The target was Exosporium protein C from Paenibacillus: MAFTTGYMTNTRDFGTACSNVVVNLVNEDTVNAATVTIQIFFSLVPDTKIPLYVTSVNVPANSIARRTFFIQGVLAYEVQYNVVAAVPSNVVLSNFGLDQFGNVVQEHRVLQSELTTIAVLSPVS

The starting nanobody, numbered sequentially along its chain: QLQLVESGGGLVQAGGSMRLSCAASRNIANLMMGWHRQAPGKQRELVAKIYNKYGMYADSVKGRFTISRDNTKNTVYLQMNSLKVEDTAVYYCAADDFDEGKEYWGQGTQVTVSS

Predicted starting complex, target first:
Amino acid sequence: MAFTTGYMTNTRDFGTACSNVVVNLVNEDTVNAATVTIQIFFSLVPDTKIPLYVTSVNVPANSIARRTFFIQGVLAYEVQYNVVAAVPSNVVLSNFGLDQFGNVVQEHRVLQSELTTIAVLSPVS
Amino acid sequence: QLQLVESGGGLVQAGGSMRLSCAASRNIANLMMGWHRQAPGKQRELVAKIYNKYGMYADSVKGRFTISRDNTKNTVYLQMNSLKVEDTAVYYCAADDFDEGKEYWGQGTQVTVSS
């Protein structure tokens, strides 16, 4: 089951809003592990979508995983997820943008309910 | 388990150039590789990161430093041009393995920029 944040603008008056994206993966299944593929795309110039990060994370039953991705200087980014689990709805996804001081940028918070379901992850090759 | 070994540091005059190397004990193609530095009495700070073919830089070095990698040699480079006295620091190679959720650090190499 695949999801996207959509295209998120990272520019502001001075530099960029976020220097990092933190992804939180929560597996609420008490028995089965889950595998989550994370793909992050970015723009350095307008109207581009270039793969930046690709990783696959195994999240044990009743466990979490946290990953931090450096994005300073990118104009915009998109986070895509693919969840492989016995019950995919037991995997709860969220990501947060952090500024250069490590503070959460409120406008760059994406909770599970804000993700858009997509049929398949975008190509990364 | 990943071991990182930096080399290429030393003494250089301001305005000069220097290239650091970081040799990894295994394949780095799927790792985020980076350089950090720590000047005396200061906190360690990010210099540059590279994942796949895309390098990203701290503002203080953008346009002067270039991070690159040679996956066939399991090696990451930092080309440092237009060096300033403020660039004097111990430079550390680092790797993030997102699949495993692990972070690895080298021992560091000293770079000293003299006026």

All structures and binding changes here were computed by a model that judged predicted interfaces; none was measured.

## Arginine at 54

The first candidate changed Y to R at position 54, in the binder's CDR2 loop, and predicted binding was reduced. Y54 had rested against the target's F42 and I50, both hydrophobic, which probably suited an aromatic ring better than a charged group. The model could not place the variant reliably, and the starting design remained the incumbent, the best so far.

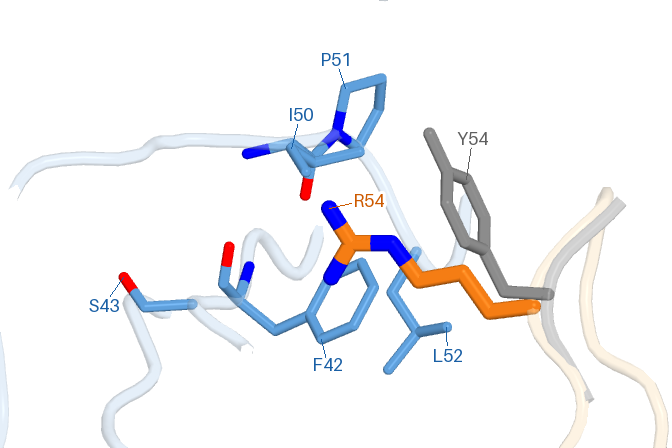
Y to R at position 54, overlaid on the earlier pose, with the old side chain gray, the new one orange and target residues including F42 and I50 blue. Each close-up shows one of several predicted models, with close polar atoms joined by dashes; the text counts only contacts that most of the models share.

## Aspartate at 54, alanine at 57

Next came two CDR2 replacements, Y to D at position 54 and Y to A at position 57. They reduced predicted binding and left the binder's placement uncertain. Aspartate would be a poor partner for the target's F42 and I50, whereas Y57 had only grazed target F70. That made position 54 the likelier cause, though the pair could not prove it.

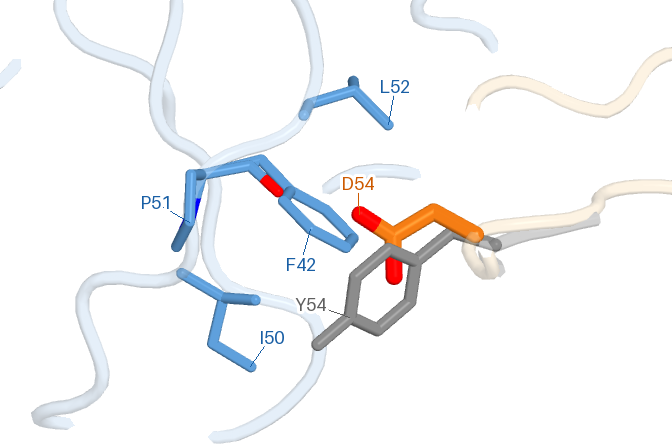
Y to D at position 54, overlaid on the earlier pose beside target F42 and I50.

## Tryptophan at 98 and 101

In CDR3, F to W at position 98 with G to W at position 101 reduced predicted binding. F98 had lain against the target's Y53, T55 and F69, its backbone hydrogen-bonded to R67, which G101 scarcely reached. No dependable structure emerged, but two bulky rings may have been more than this loop could accommodate.

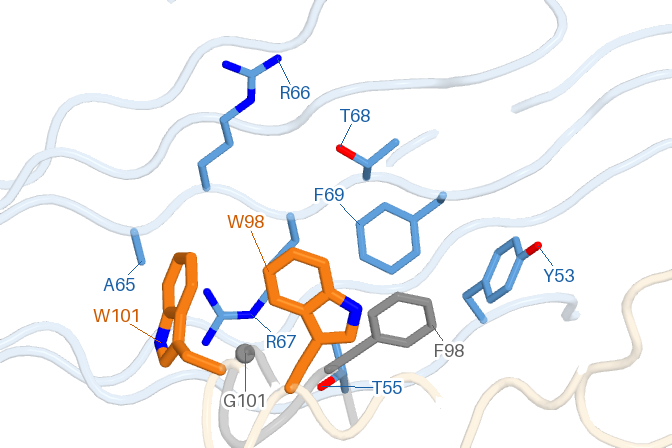
F to W at position 98 and G to W at position 101, overlaid on the earlier pose near target Y53, R67 and F69.

## Asparagine at 56, glutamine at 99

With M to N at position 56 in CDR2 and D to Q at position 99 in CDR3, predicted binding was reduced. M56 had touched the target's L52 and F70, while D99 had hydrogen-bonded to target T55 and the backbone of S56. Asparagine brought polarity to a greasy patch, and glutamine altered both reach and charge. Either could have hurt, and the predicted complex was too uncertain to tell.

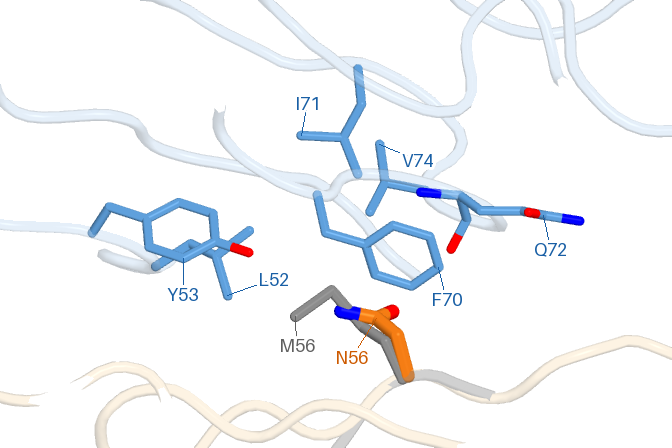
M to N at position 56, overlaid on the earlier pose beside target L52 and F70.

## Leucine at 98

Changing F to L at position 98 improved predicted binding. Leucine kept the ring's contacts with target Y53, T55 and F69, along with the backbone hydrogen bond to R67. Elsewhere, the binder's M56 gained contact with target Y53 and I71. A smaller hydrophobic side chain apparently did the same job and may have let the binder settle more comfortably. This candidate became the incumbent.

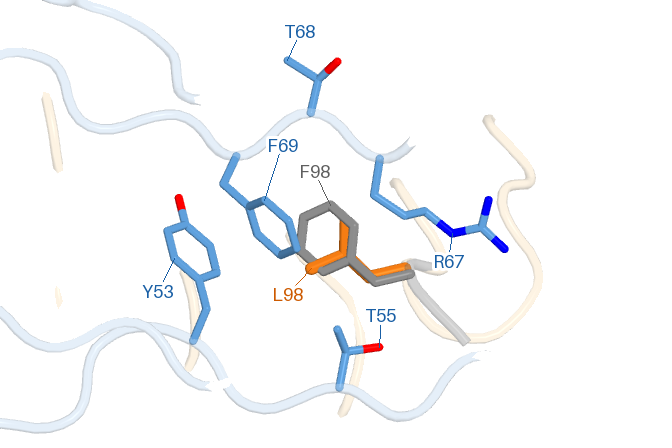
F to L at position 98, with target Y53, T55, R67 and F69.

## Leucine at 56

On that background, M to L at position 56 improved predicted binding further. Both side chains met the target's L52, F70 and I71, but leucine exchanged Y53 for V74. Its branched shape plausibly fitted this hydrophobic patch better, even though binder Y54 lost contact with target L52, and binder L98 with target Y53. The new incumbent carried both leucines.

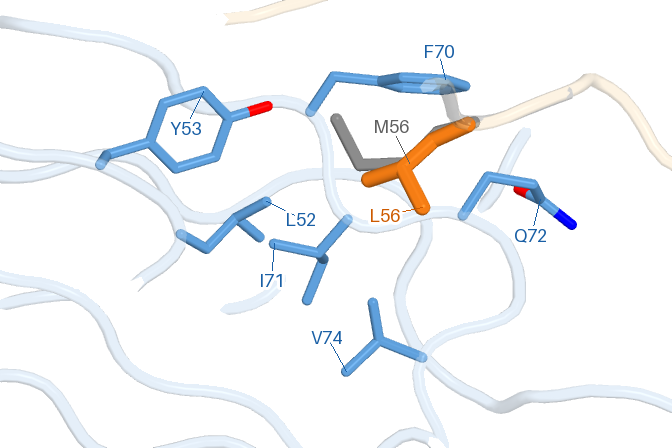
M to L at position 56, among target L52, F70, I71 and V74.

## Tyrosine at 98, glutamate at 99

This candidate combined L to Y at position 98 with D to E at position 99. Predicted binding was greatly reduced. In the incumbent, both residues made backbone hydrogen bonds to the target's strand residues T55 and R67, and D99 also bonded to the backbone of S56. Larger side chains may have disturbed that close network, although there was no trustworthy structure to confirm it.

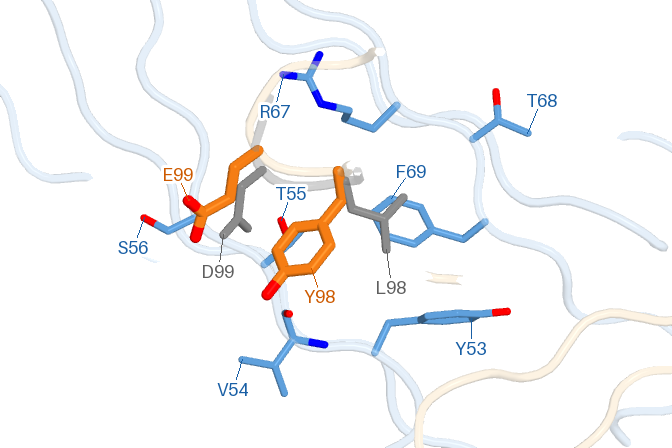
L to Y at position 98 and D to E at position 99, overlaid on the earlier pose near target T55, S56 and R67.

## Tyrosine alone at 98

Taken alone, L to Y at position 98 reduced predicted binding. Tyrosine reached beyond leucine's partners, target T55 and F69, to Y53, R67 and T68, even hydrogen-bonding to the T68 backbone. However, the backbone bonds from position 98 to target T55 and from binder D99 to target R67 disappeared, and the extra contact apparently did not repay their loss. The steeper fall in the previous candidate suggested that glutamate at 99 had added its own cost.

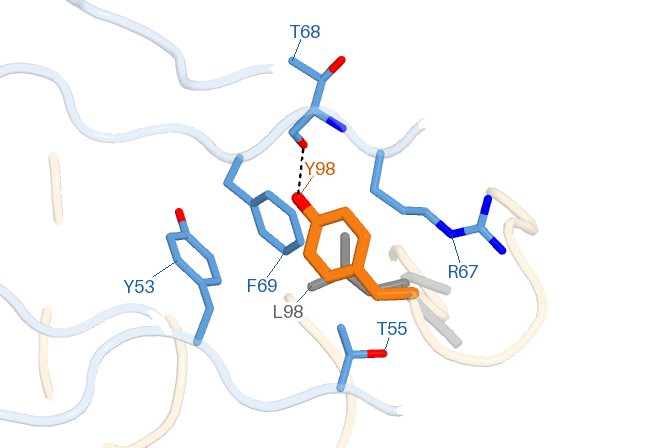
L to Y at position 98, with target T55, R67, T68 and F69.

## Glutamate at 32, serine at 57

Pairing M to E at position 32 in CDR1 with Y to S at position 57 improved predicted binding. Like methionine, glutamate leaned on the target's Y53, but it also formed a hydrogen bond with it. Position 57 stayed at the fringe of target F70 and Q72, and binder L98 regained contact with target Y53. The new bond was an attractive explanation, but neither replacement was tested alone. Both passed into the incumbent.

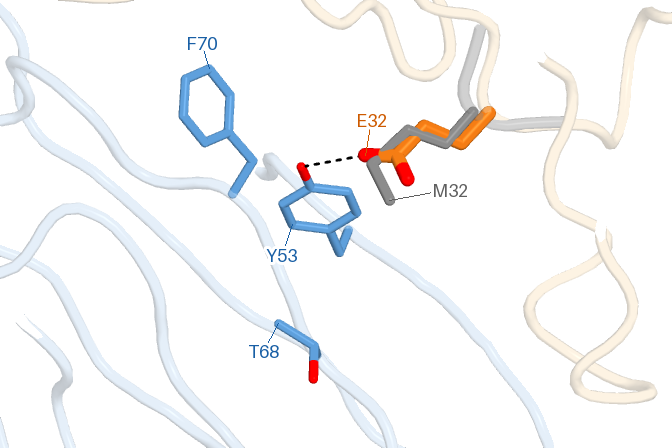
M to E at position 32, beside target Y53, T68 and F70.

## Proline at 56

After L to P at position 56, predicted binding was sharply reduced. Leucine had spanned the target's L52, F70, I71 and V74; proline retained only F70, and binder Y54 slipped off target I50. Proline's ring folds back onto its own backbone, so it probably both left the patch uncovered and constrained CDR2.

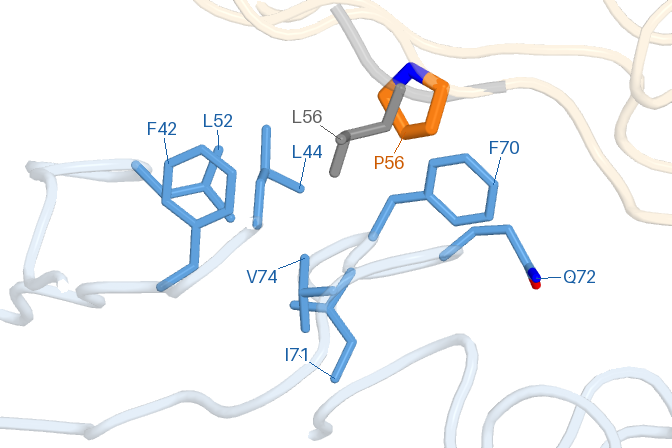
L to P at position 56, with target L52, F70, I71 and V74.

## Phenylalanine at 49

A single CDR2 replacement, K to F at position 49, greatly reduced predicted binding. Lysine had lain against target F70, and phenylalanine added I71 and Q72, while binder E32 also gained contact with F70 and a hydrogen bond to its backbone. But the binder's L56 lost target L52, F70 and I71. The ring seemed to compete for a surface that leucine already covered well.

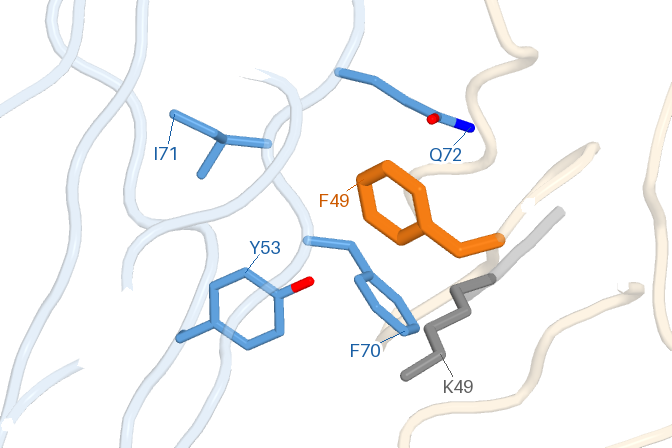
K to F at position 49, near target F70, I71 and Q72.

## Tryptophan at 51, histidine at 98

The next candidate carried Y to W at position 51 in CDR2 and L to H at position 98, and its predicted binding was reduced. Tryptophan stayed against target Y53 and added L52, while the hydrogen bond moved from the backbone of V54 to that of L52. Histidine preserved the backbone bonds at 98 but lost target Y53. Added bulk at 51 or added polarity at 98 could have been responsible.

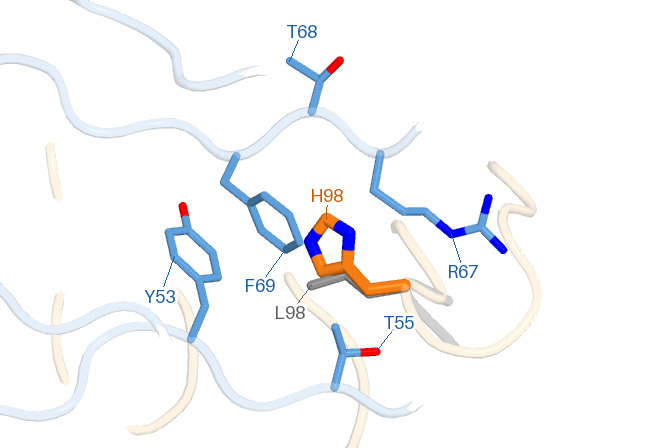
L to H at position 98, with target Y53, T55 and F69.

## Phenylalanine at 51, arginine at 54

Together, Y to F at position 51 and Y to R at position 54 reduced predicted binding. Without its hydroxyl, the ring at 51 touched target Y53 and V54 but no longer hydrogen-bonded to the V54 backbone. Arginine only skimmed target F42 and I50, in keeping with its poor showing alone. New contacts between the binder's framework residue D59 and target Q72 evidently did not compensate.

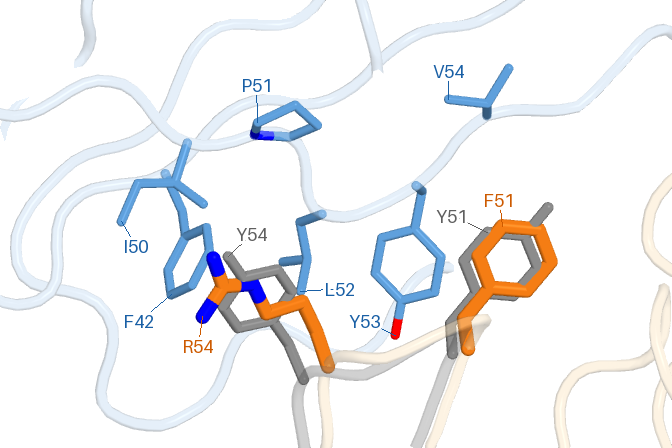
Y to R at position 54 and Y to F at position 51, with target F42, I50, Y53 and V54.

## Tyrosine at 101

For G to Y at position 101, the outcome was a large reduction in predicted binding. Tyrosine settled against target R67, which glycine had hardly met, and binder D59 gained contacts with target Q72. Yet binder E32 no longer packed against target Y53, binder L98 left target F69, and binder D99 lost its backbone bond to target T55. Glycine's small size or flexibility may have allowed its neighbours to sit properly.

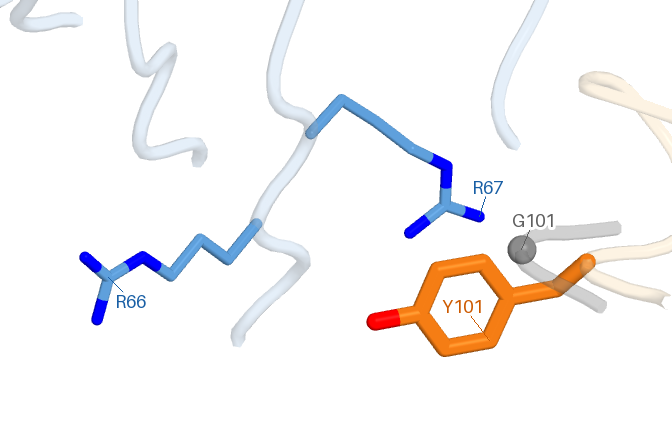
G to Y at position 101, beside target R66 and R67.

## Lysine at 32

Reversing a charge, E to K at position 32, left predicted binding greatly reduced. Glutamate had both touched and hydrogen-bonded to the target's Y53. Lysine is longer, and its charged amine cannot accept a hydrogen bond, so it may have fitted poorly here. The model found no convincing arrangement, leaving the cause unsettled.

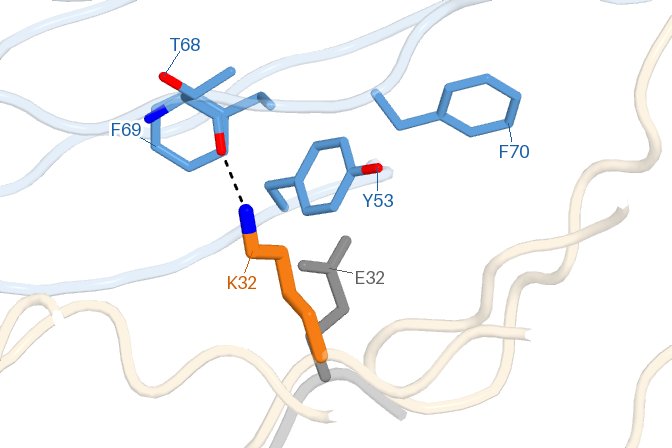
E to K at position 32, with target Y53, T68 and F70.

## Tryptophan at 54, leucine at 101

When Y to W at position 54 accompanied G to L at position 101, predicted binding was strongly reduced. Tryptophan kept target F42 and I50 and added L44, while leucine reached R67. Meanwhile, packing was lost between binder E32 and target Y53, and between binder L98 and target T55 and F69. The resemblance to tyrosine at 101 pointed toward the loss of glycine, without clearing tryptophan.

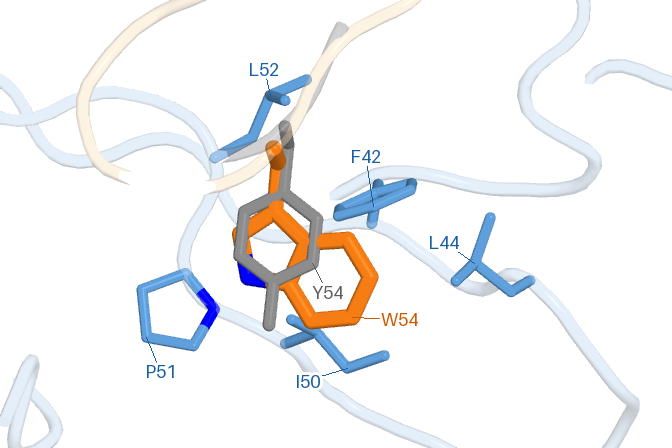
Y to W at position 54, near target F42, L44 and I50.

## Phenylalanine at 49, isoleucine at 54

Here K to F at position 49 was joined by Y to I at position 54, and predicted binding was greatly reduced. F49 again spread from target F70 onto I71 and Q72, and binder L56 again lost target L52, F70 and I71, this time picking up L44. Isoleucine kept target F42 but traded I50 for L52. Since F49 alone had been very costly, it could plausibly account for much of this result.

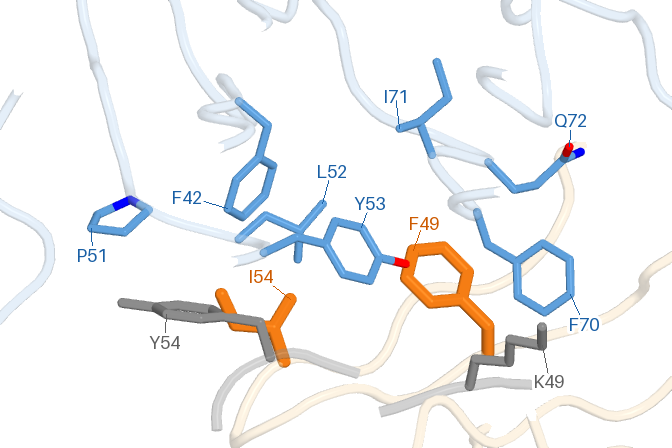
Y to I at position 54 and K to F at position 49, with target F42, L52, F70 and I71.

## Valine at 32, isoleucine at 51

With E to V at position 32 and Y to I at position 51, predicted binding was essentially unchanged. The hydrogen bonds to target Y53 and the V54 backbone vanished, but both new side chains still touched Y53, and isoleucine added L52. Binder Y54 gained target L44 and L52, while binder L56 lost target L52. Hydrophobic contact may have offset the missing bonds. The incumbent stayed.

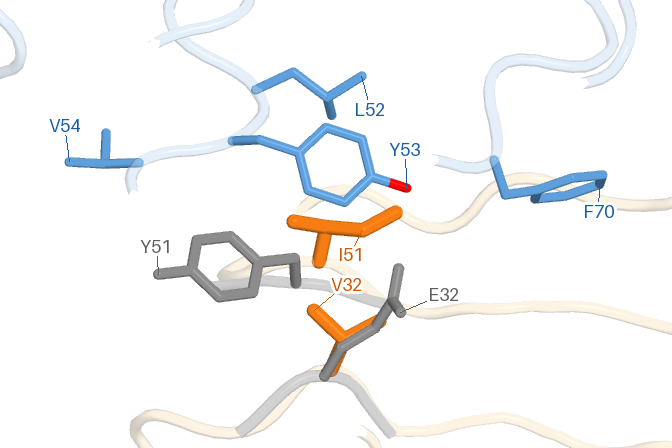
Y to I at position 51 and E to V at position 32, with target L52, Y53 and V54.

## What the predictions favored

The best design overall carried M to E at position 32, M to L at position 56, Y to S at position 57 and F to L at position 98. Its predicted binding was greatly improved over the start, and its interface was modelled with confidence.

Its sequence was: QLQLVESGGGLVQAGGSMRLSCAASRNIANLEMGWHRQAPGKQRELVAKIYNKYGLSADSVKGRFTISRDNTKNTVYLQMNSLKVEDTAVYYCAADDLDEGKEYWGQGTQVTVSS

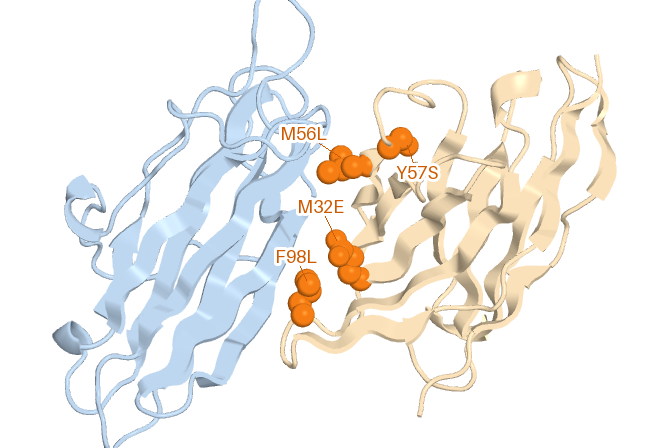
The final complex, with the target pale blue, the binder pale orange and side chains that differ from the start as orange spheres.

On this surface, built mostly from strands, the predictions favored hydrophobic side chains of fitting size. The clearest cases were leucine at binder position 56, against target L52, F70, I71 and V74, and leucine at 98, against target Y53, T55 and F69. Tyrosine at 54 covered target F42 and I50, while the binder's L46 and K49 rested on target F70.

Hydrogen bonds completed the modelled interface. Binder L98 and D99 held target T55 and R67 through their backbones, with the short aspartate preferred at 99 and glycine at 101, and binder D59 bonded to target Q72. Around target Y53, glutamate at 32 and tyrosine at 51 combined packing with hydrogen bonds, although valine and isoleucine together did about as well.

The predictions disfavored charge at 54, lysine at 32, proline at 56, phenylalanine at 49, aromatic rings in place of leucine at 98, and bulk at 101. Larger side chains often won contacts of their own while established ones were lost, so the favored binder was one that kept position 56 on its hydrophobic patch and the CDR3 backbone bonded to the target's strands.